Researcher: The starting design is a 65-residue minibinder: MRFRSPEEAAERFRELLAEAEEPEDFDLEELREAAEGMGDGSPEASTLVSSGFARIMKLIRRKRR

Its target is a DNA mimic protein DMP19 C-terminal domain-containing protein from Bacteroidota: MKKLLLFISSLFFANANAQSEFDLEKTLKIERRDMIVMEIDTYLNEKSNYGENIEKLNSSQQTFLFVENLEREMNNGGFNQFYFNSSGDFSQETVNALLVIGAKKTAEIVKKANSEFKNGIVSKDRTERQTELELIEKNAEENWNKCDSEFYEYKDDLTELLIAFVIKNKTEFKK

Predicted starting complex, target first:
Amino acid sequence: MKKLLLFISSLFFANANAQSEFDLEKTLKIERRDMIVMEIDTYLNEKSNYGENIEKLNSSQQTFLFVENLEREMNNGGFNQFYFNSSGDFSQETVNALLVIGAKKTAEIVKKANSEFKNGIVSKDRTERQTELELIEKNAEENWNKCDSEFYEYKDDLTELLIAFVIKNKTEFKK
Amino acid sequence: MRFRSPEEAAERFRELLAEAEEPEDFDLEELREAAEGMGDGSPEASTLVSSGFARIMKLIRRKRR
Repeated sequence: MKKLLLFISSLFFANANAQSEFDLEKTLKIERRDMIVMEIDTYLNEKSNYGENIEKLNSSQQTFLFVENLEREMNNGGFNQFYFNSSGDFSQETVNALLVIGAKKTAEIVKKANSEFKNGIVSKDRTERQTELELIEKNAEENWNKCDSEFYEYKDDLTELLIAFVIKNKTEFKK
Repeated sequence: MRFRSPEEAAERFRELLAEAEEPEDFDLEELREAAEGMGDGSPEASTLVSSGFARIMKLIRRKRR
């Protein structure tokens, strides 16, 4: 038991040269379902230089990352934080990504949150978006608090929807 | 420093997240120490820490419902 646990630990703590390869089939066998999502998210962030080079990802990989960026920001600071940070650059694409994986209820929540911006258009320019945030956030507070609460209900099981999407598109996630 | 490298600290942080299944299982002091051991300013450390706390908050909110 202790030797097996130490062996598993050493596999995870291998030096950079020994641990650089991503293995989707091994990842999908992880018992903890949320850890599957976390491993894929880590790989896609490394591949895209943490969002700086989103074009390095194919459309399926981008879909996954947009959903996880939303989940990460929402659980840390709600829609206000989602729009404040670089995740907000892809607010419209995030709605489409949720629809692609079948998260229809979550997609509707994000659309409602986006509607506080002028004409429902969330600027891709972070400076412009942060300026507009400052102007609208007091009036948006009630709607965003409601949208945050609805998101935290997790009426769409994002973990399982993401895993199913990856399994359906395995060839895209092996690249 | 408690860790020999930022990579060792990151590995410990992941290990602590993987071992905990309930909000009360998270050793917040150990998680904080591992996060500090990763250092600051790197996108790797920042993303891992925010992913870990997002997961913690998701579990906490689920328990409060």

How does the binder sit?

Modeller: Every structure and outcome here is a computed prediction, untested by experiment. Binder helix 3 supplies most of the interface. P43, E44 and T47 lie against target Y50, while S50, S51 and A54 gather around target R72. Further along, M57 and R61 meet target N75, and R55 and K58 form salt bridges with target D34 and E71, respectively. From helix 1, R14 hydrogen-bonds to target T42, and L17 and A18 rest on target M38 and M35.

Researcher: What is the binding consequence of A54Y with M57I?

Modeller: A large predicted decline, so the starting design stays. In helix 3, A54 rests on target R72 and M57 on target N75, but the variant cannot be placed reliably. Tyrosine may crowd a snug site, or branched isoleucine may suit the helix poorly.

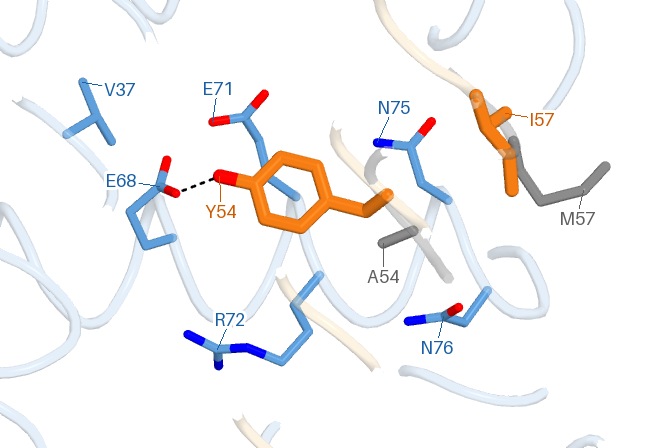
A54Y and M57I near target E71, R72, N75 and N76, with old side chains gray, new ones orange and target residues blue. In every panel, a dashed line is a polar contact in that particular model; some don't hold up in repeat predictions, and the text doesn't count them.

Researcher: Does S50L undermine what the starting design does well?

Modeller: No, it builds on it in the prediction, and this variant becomes the working design. Leucine keeps serine's contact with target R72 and its backbone hydrogen bond to target N76, and now also packs against that asparagine. The larger nonpolar side chain probably covers this surface better. Binder E21 and T47 also gain contact with target R32 and R72, respectively.

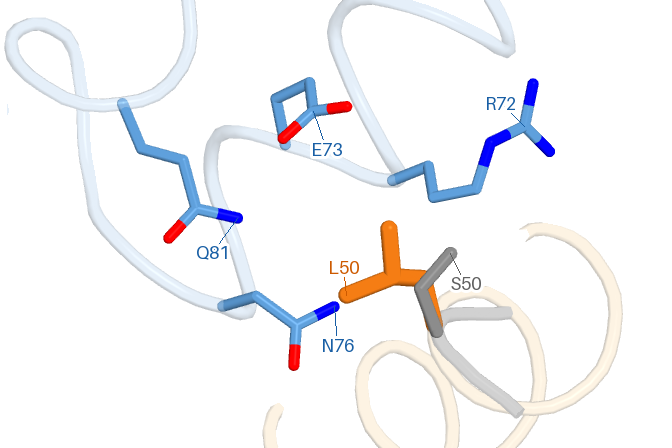
S50L beside target R72, E73, N76 and Q81.

Researcher: Could A20G with M57Q cost the binder some grip?

Modeller: No, the modelled grip tightens, and both changes carry forward. Loop position 20 keeps its backbone hydrogen bond to target R32. Where methionine only leans on target N75, Q57 hydrogen-bonds to that residue's backbone and to target N76. An amide plausibly suits this polar patch, though glycine may contribute too.

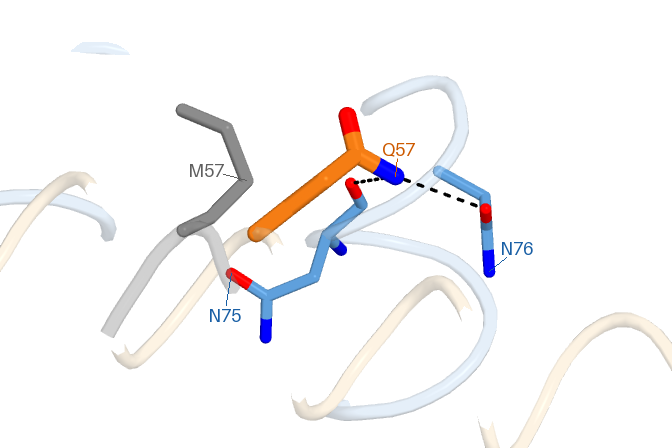
M57Q beside target N75 and N76, with the old binder laid onto the new pose.

Researcher: Relative to the working design, is R14V with E19V tighter or looser?

Modeller: Much looser, by prediction, so neither stays. In helix 1, V14 gives up arginine's hydrogen bond to target T42 and meets target L4, while position 19 loses its faint contact with target R32. The binder shifts, and G20 loses its bond to target R32. Valine lacks polar reach and favors helices less, either of which could matter.

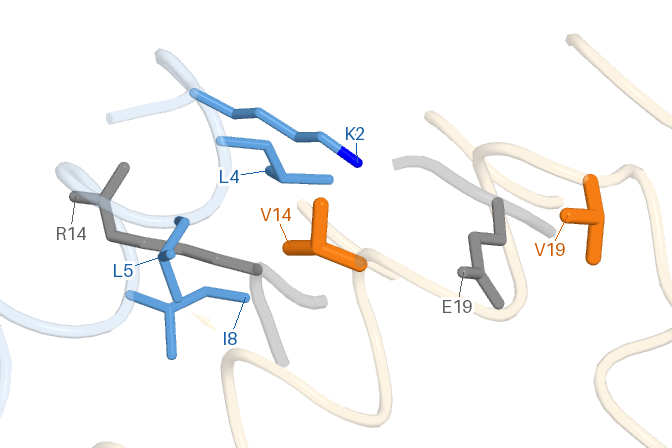
R14V and E19V with target K2, L4, L5 and I8, the old binder overlaid on the new pose.

Researcher: Sum up the effect of E21N with A54I on binding.

Modeller: A steep computed decline, and the pair is dropped. Loop residue E21 forms a salt bridge with target R32 and A54 touches target R72, whereas the variant has no dependable placement. Lost charge, added bulk or both could be responsible.

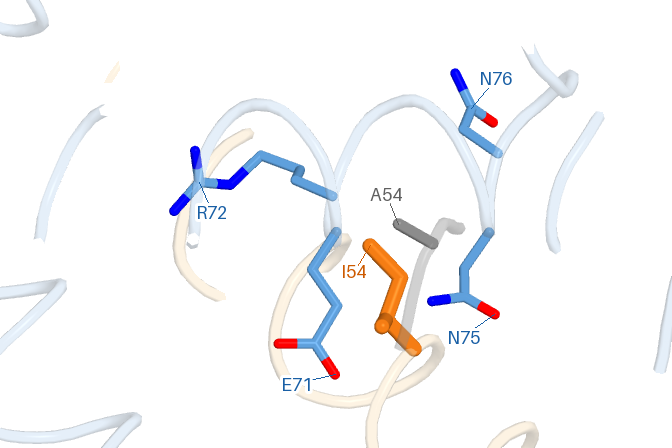
A54I among target E71, R72, N75 and N76.

Researcher: Does R14M with L17A undermine the working design?

Modeller: Yes, severely in the prediction, so it is set aside. R14 bonds to target T42, and L17 rests on target M38 with a backbone hydrogen bond to target R32. Neither replacement holds a lasting contact, and the binder moves, bringing L48 against target F12. Helix 1 seems to help fix the binder's orientation.

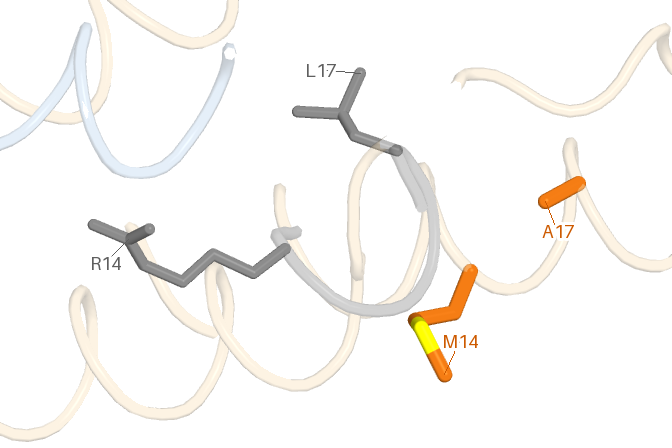
R14M and L17A, with the old binder laid onto the new pose.

Researcher: Could P43I cost the binder some of its hold?

Modeller: Yes, the predicted hold loosens greatly, so proline stays. P43 only grazes target Y50 and E52, yet with isoleucine no reliable bound arrangement emerges. Those light contacts do not explain it; proline may help start helix 3.

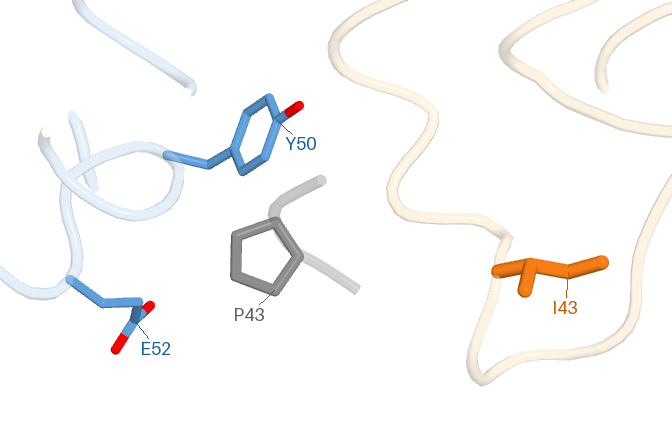
P43I near target Y50 and E52, with the variant laid onto the earlier pose.

Researcher: Is the variant with T47W and A54H a tighter or looser binder?

Modeller: Far looser as modelled, and it is discarded. In helix 3, T47 nestles among target N45, Y50 and R72, and A54 touches the same arginine. With the replacements, the binder's position is uncertain. The rings may be too bulky for this close-fitting face.

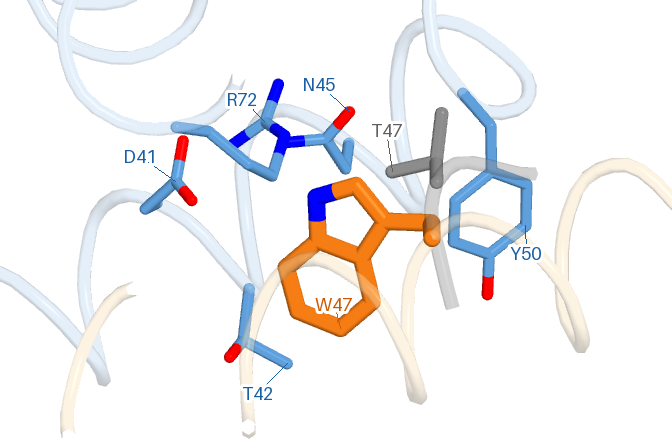
T47W among target D41, T42, N45, Y50 and R72.

Researcher: What is predicted for binding with E21D and M38L?

Modeller: Improvement. Both loop changes join the working design. The shorter D21 only brushes target R32, where glutamate makes a salt bridge, and binder position 38 has no persistent target contact before or after. Binder R55 gains packing against the target's own M38. The changed residues' contacts do not explain the gain, which may be indirect.

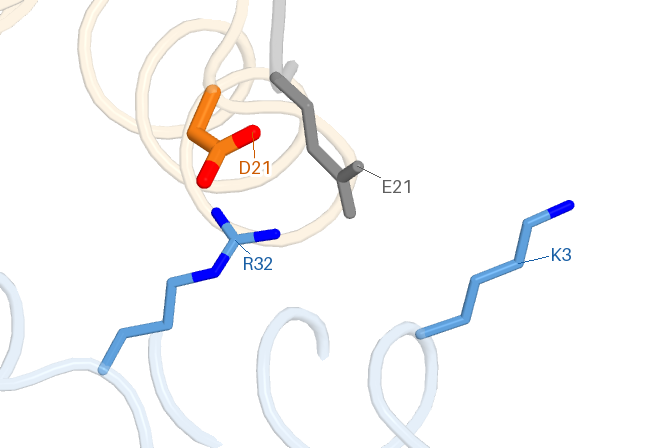
E21D with target K3 and R32.

Researcher: Does A54Y alone undermine the working design?

Modeller: Yes, predicted binding falls sharply, so alanine remains. Alanine touches just target R72, whereas tyrosine hydrogen-bonds to target E68 and E71 and packs against target E71, R72 and N75. However, neighboring R55 loses contact with target V37. The ring probably keeps helix 3 from seating well despite its extra contacts, consistent with the other enlargements here.

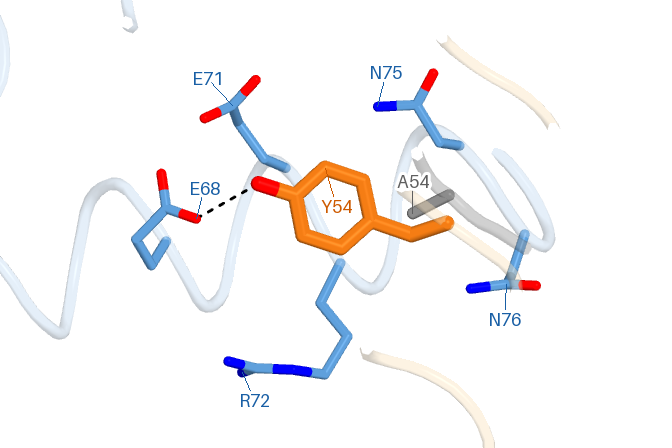
A54Y among target E68, E71, R72, N75 and N76.

Researcher: Could Q57G cost some grip?

Modeller: Yes, the computed grip loosens greatly, and glutamine stays. Its hydrogen bonds to target N76 and the backbone of target N75 give way to a glancing contact with the latter residue. Binder R55 also leaves target M38. This supports a role for the amide, although glycine may also destabilize helix 3.

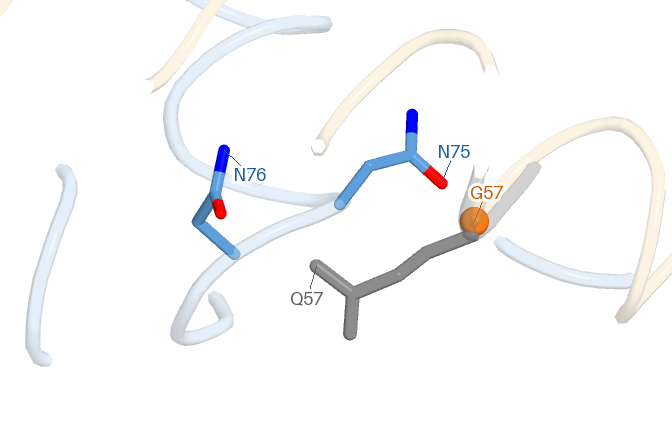
Q57G beside target N75 and N76.

Researcher: Against the working design, is E15W with K58R tighter or looser?

Modeller: Much looser in the prediction, so neither is kept. Position 15 in helix 1 has no stable target contact either way. In helix 3, R58 retains lysine's contacts with target Y154 and T159 but loses the salt bridge to target E71. Binder R14 also lets go of target M38, E39 and T42. These losses apparently outweigh new packing elsewhere.

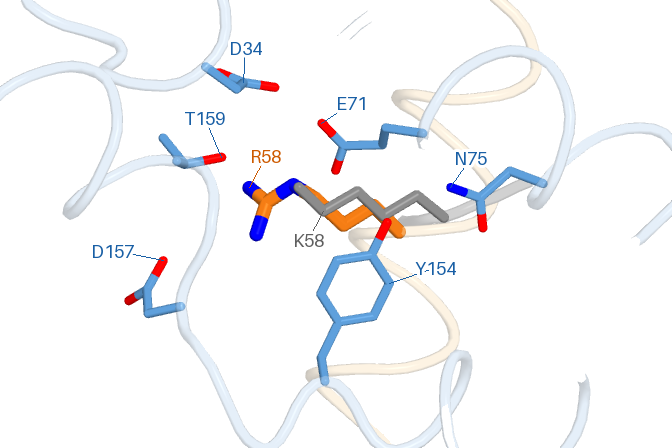
K58R with target E71, Y154 and T159.

Researcher: What is the binding consequence of K58R by itself?

Modeller: A predicted decline, so lysine stays. Arginine trades the salt bridge with target E71 for bridges to target D34 and D157. Meanwhile, Q57 loses its bond to target N76, and R61 its bond to the backbone of target N75. Geometry seems to matter as well as charge. The paired variant fares worse still, suggesting that E15W adds its own cost.

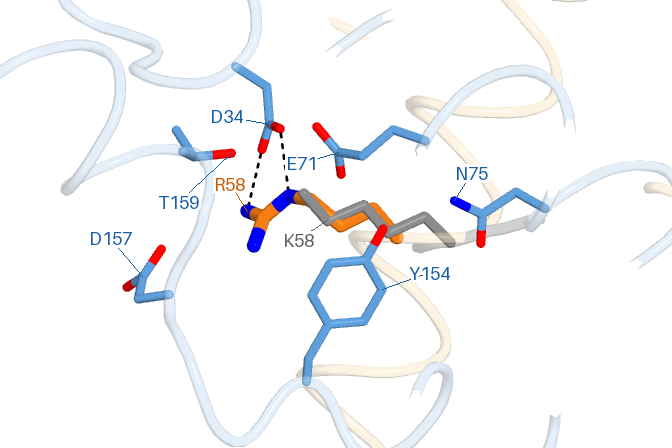
K58R with target D34, E71, N75 and D157.

Researcher: Does E19G with E44R undermine what the working design does well?

Modeller: Yes, heavily as modelled, and both are dropped. Position 19 in helix 1 makes no lasting target contact as either residue, and position 44 in helix 3 still lies against target Y50. Binder T47 loses target N45, while R62 gains a salt bridge to target D34. These contacts hardly account for so large a fall.

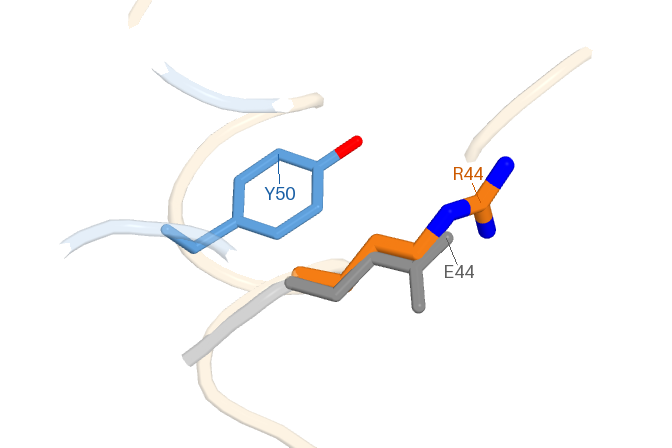
E44R beside target Y50.

Researcher: Could L50N with R55L cost the binder some grip?

Modeller: Yes, the expected grip loosens, so the working design stands. In helix 3, N50 keeps leucine's partners, target R72 and N76. L55 still touches target M38, but exchanges target V37 for D34 and loses arginine's salt bridge to target E68. Removing a positive charge near acidic residues may hurt, as may reduced nonpolar cover at position 50.

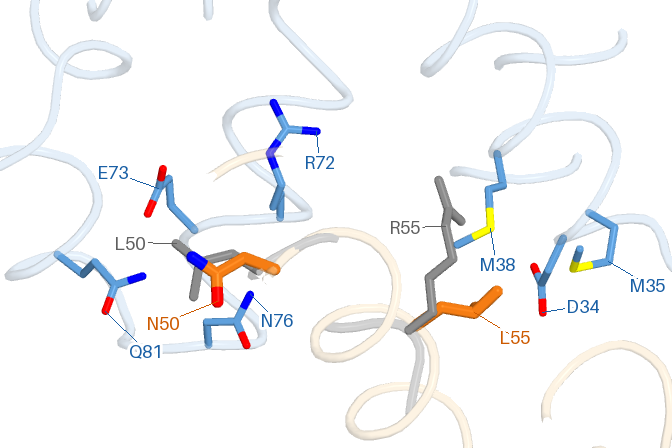
R55L and L50N with target D34, M38, R72 and N76.

Researcher: Is P43A with A54V tighter or looser than the working design?

Modeller: Far looser by prediction, and it is not kept. P43 rests on target E52 and A54 on target R72, but the variant has no trustworthy placement. Both positions have already been sensitive to single changes, so either an altered helix start or crowding could contribute.

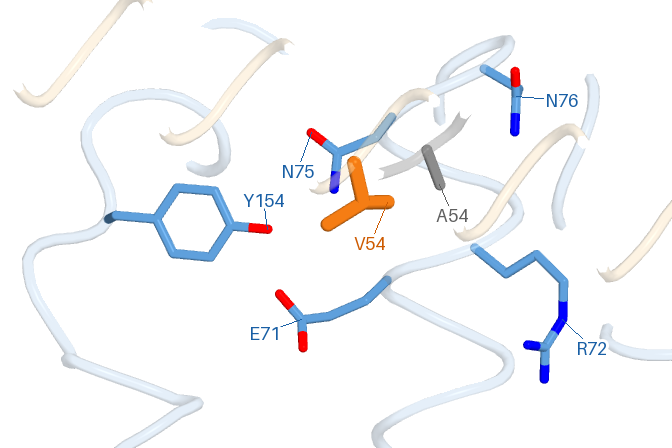
A54V near target E71, R72 and N75, with the variant laid onto the earlier pose.

Researcher: Sum up what E19G alone does to binding.

Modeller: A large computed decline, so glutamate remains. Neither residue holds a steady contact with the target, though binder R55 loses target M38. Glycine may destabilize helix 1, as valine might in the same place. This change could be enough to explain the result alongside E44R, whose own effect remains unknown.

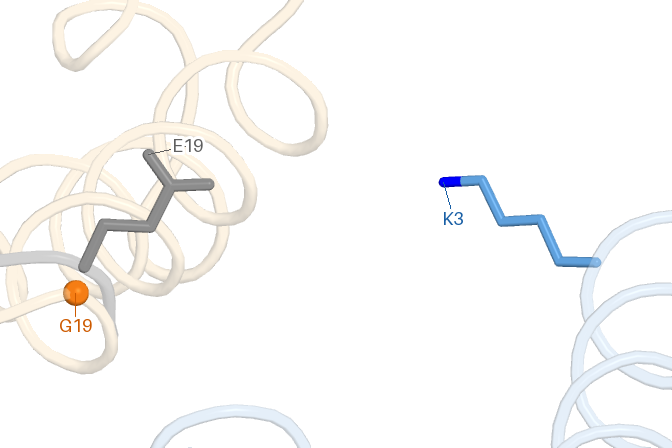
E19G with target K3.

Researcher: Does L17Q undermine the working design?

Modeller: Yes, markedly in the prediction, so leucine stays. L17 makes a backbone hydrogen bond to target R32, while the glutamine variant cannot be positioned with confidence. Glutamine has the same backbone, so the likelier cause is lost nonpolar packing around helix 1.

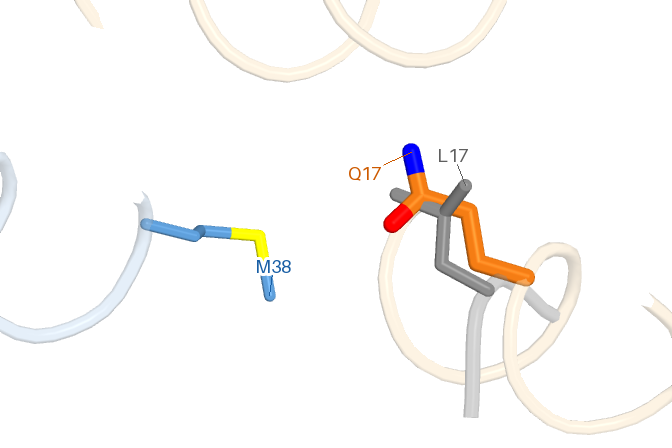
L17Q near target M38, with the variant laid onto the earlier pose.

Researcher: Could R14D cost the binder some of its hold?

Modeller: Yes, the predicted hold weakens greatly, and arginine stays. R14 lies against target M38, forms a salt bridge with target E39 and hydrogen-bonds to target T42. With aspartate, no convincing bound arrangement appears. Like valine and methionine, it lacks arginine's long, positively charged side chain, and it may also repel target E39.

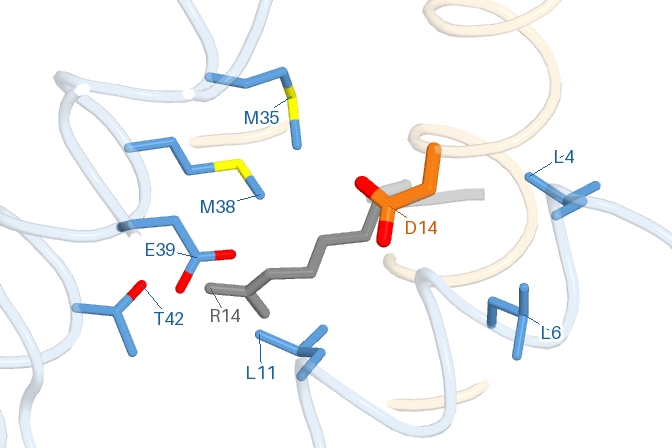
R14D with target M35, M38, E39 and T42.

Researcher: Which design is best overall?

Modeller: The one carrying A20G, E21D, M38L, S50L and M57Q. It is predicted to bind far better than the start, with a confidently modelled interface: MRFRSPEEAAERFRELLAEGDEPEDFDLEELREAAEGLGDGSPEASTLVLSGFARIQKLIRRKRR

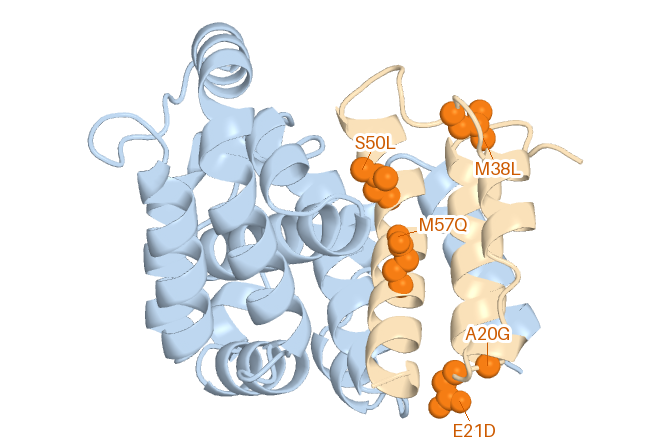
The final complex, with the target pale blue, the binder pale orange and side chains that differ from the start as orange spheres.

Researcher: What does this target want from a binder?

Modeller: The predictions favor helix 3 seated closely over target R72, N75 and N76. That means nonpolar leucine at binder position 50, small alanine at 54 and hydrogen-bonding glutamine at 57, supported by T47, S51 and R61. They favor positive R55 and K58 facing target E68 and E71, with lysine preferred to arginine at 58. On helix 1, they favor R14 reaching target E39 and T42, with nonpolar L17 nearby.

They argue against bulk at binder position 54, glycine at helical positions 19 and 57, replacing P43, and reversing the charge at 14. Residues with little target contact can still matter, and extra contacts do not ensure tighter predicted binding.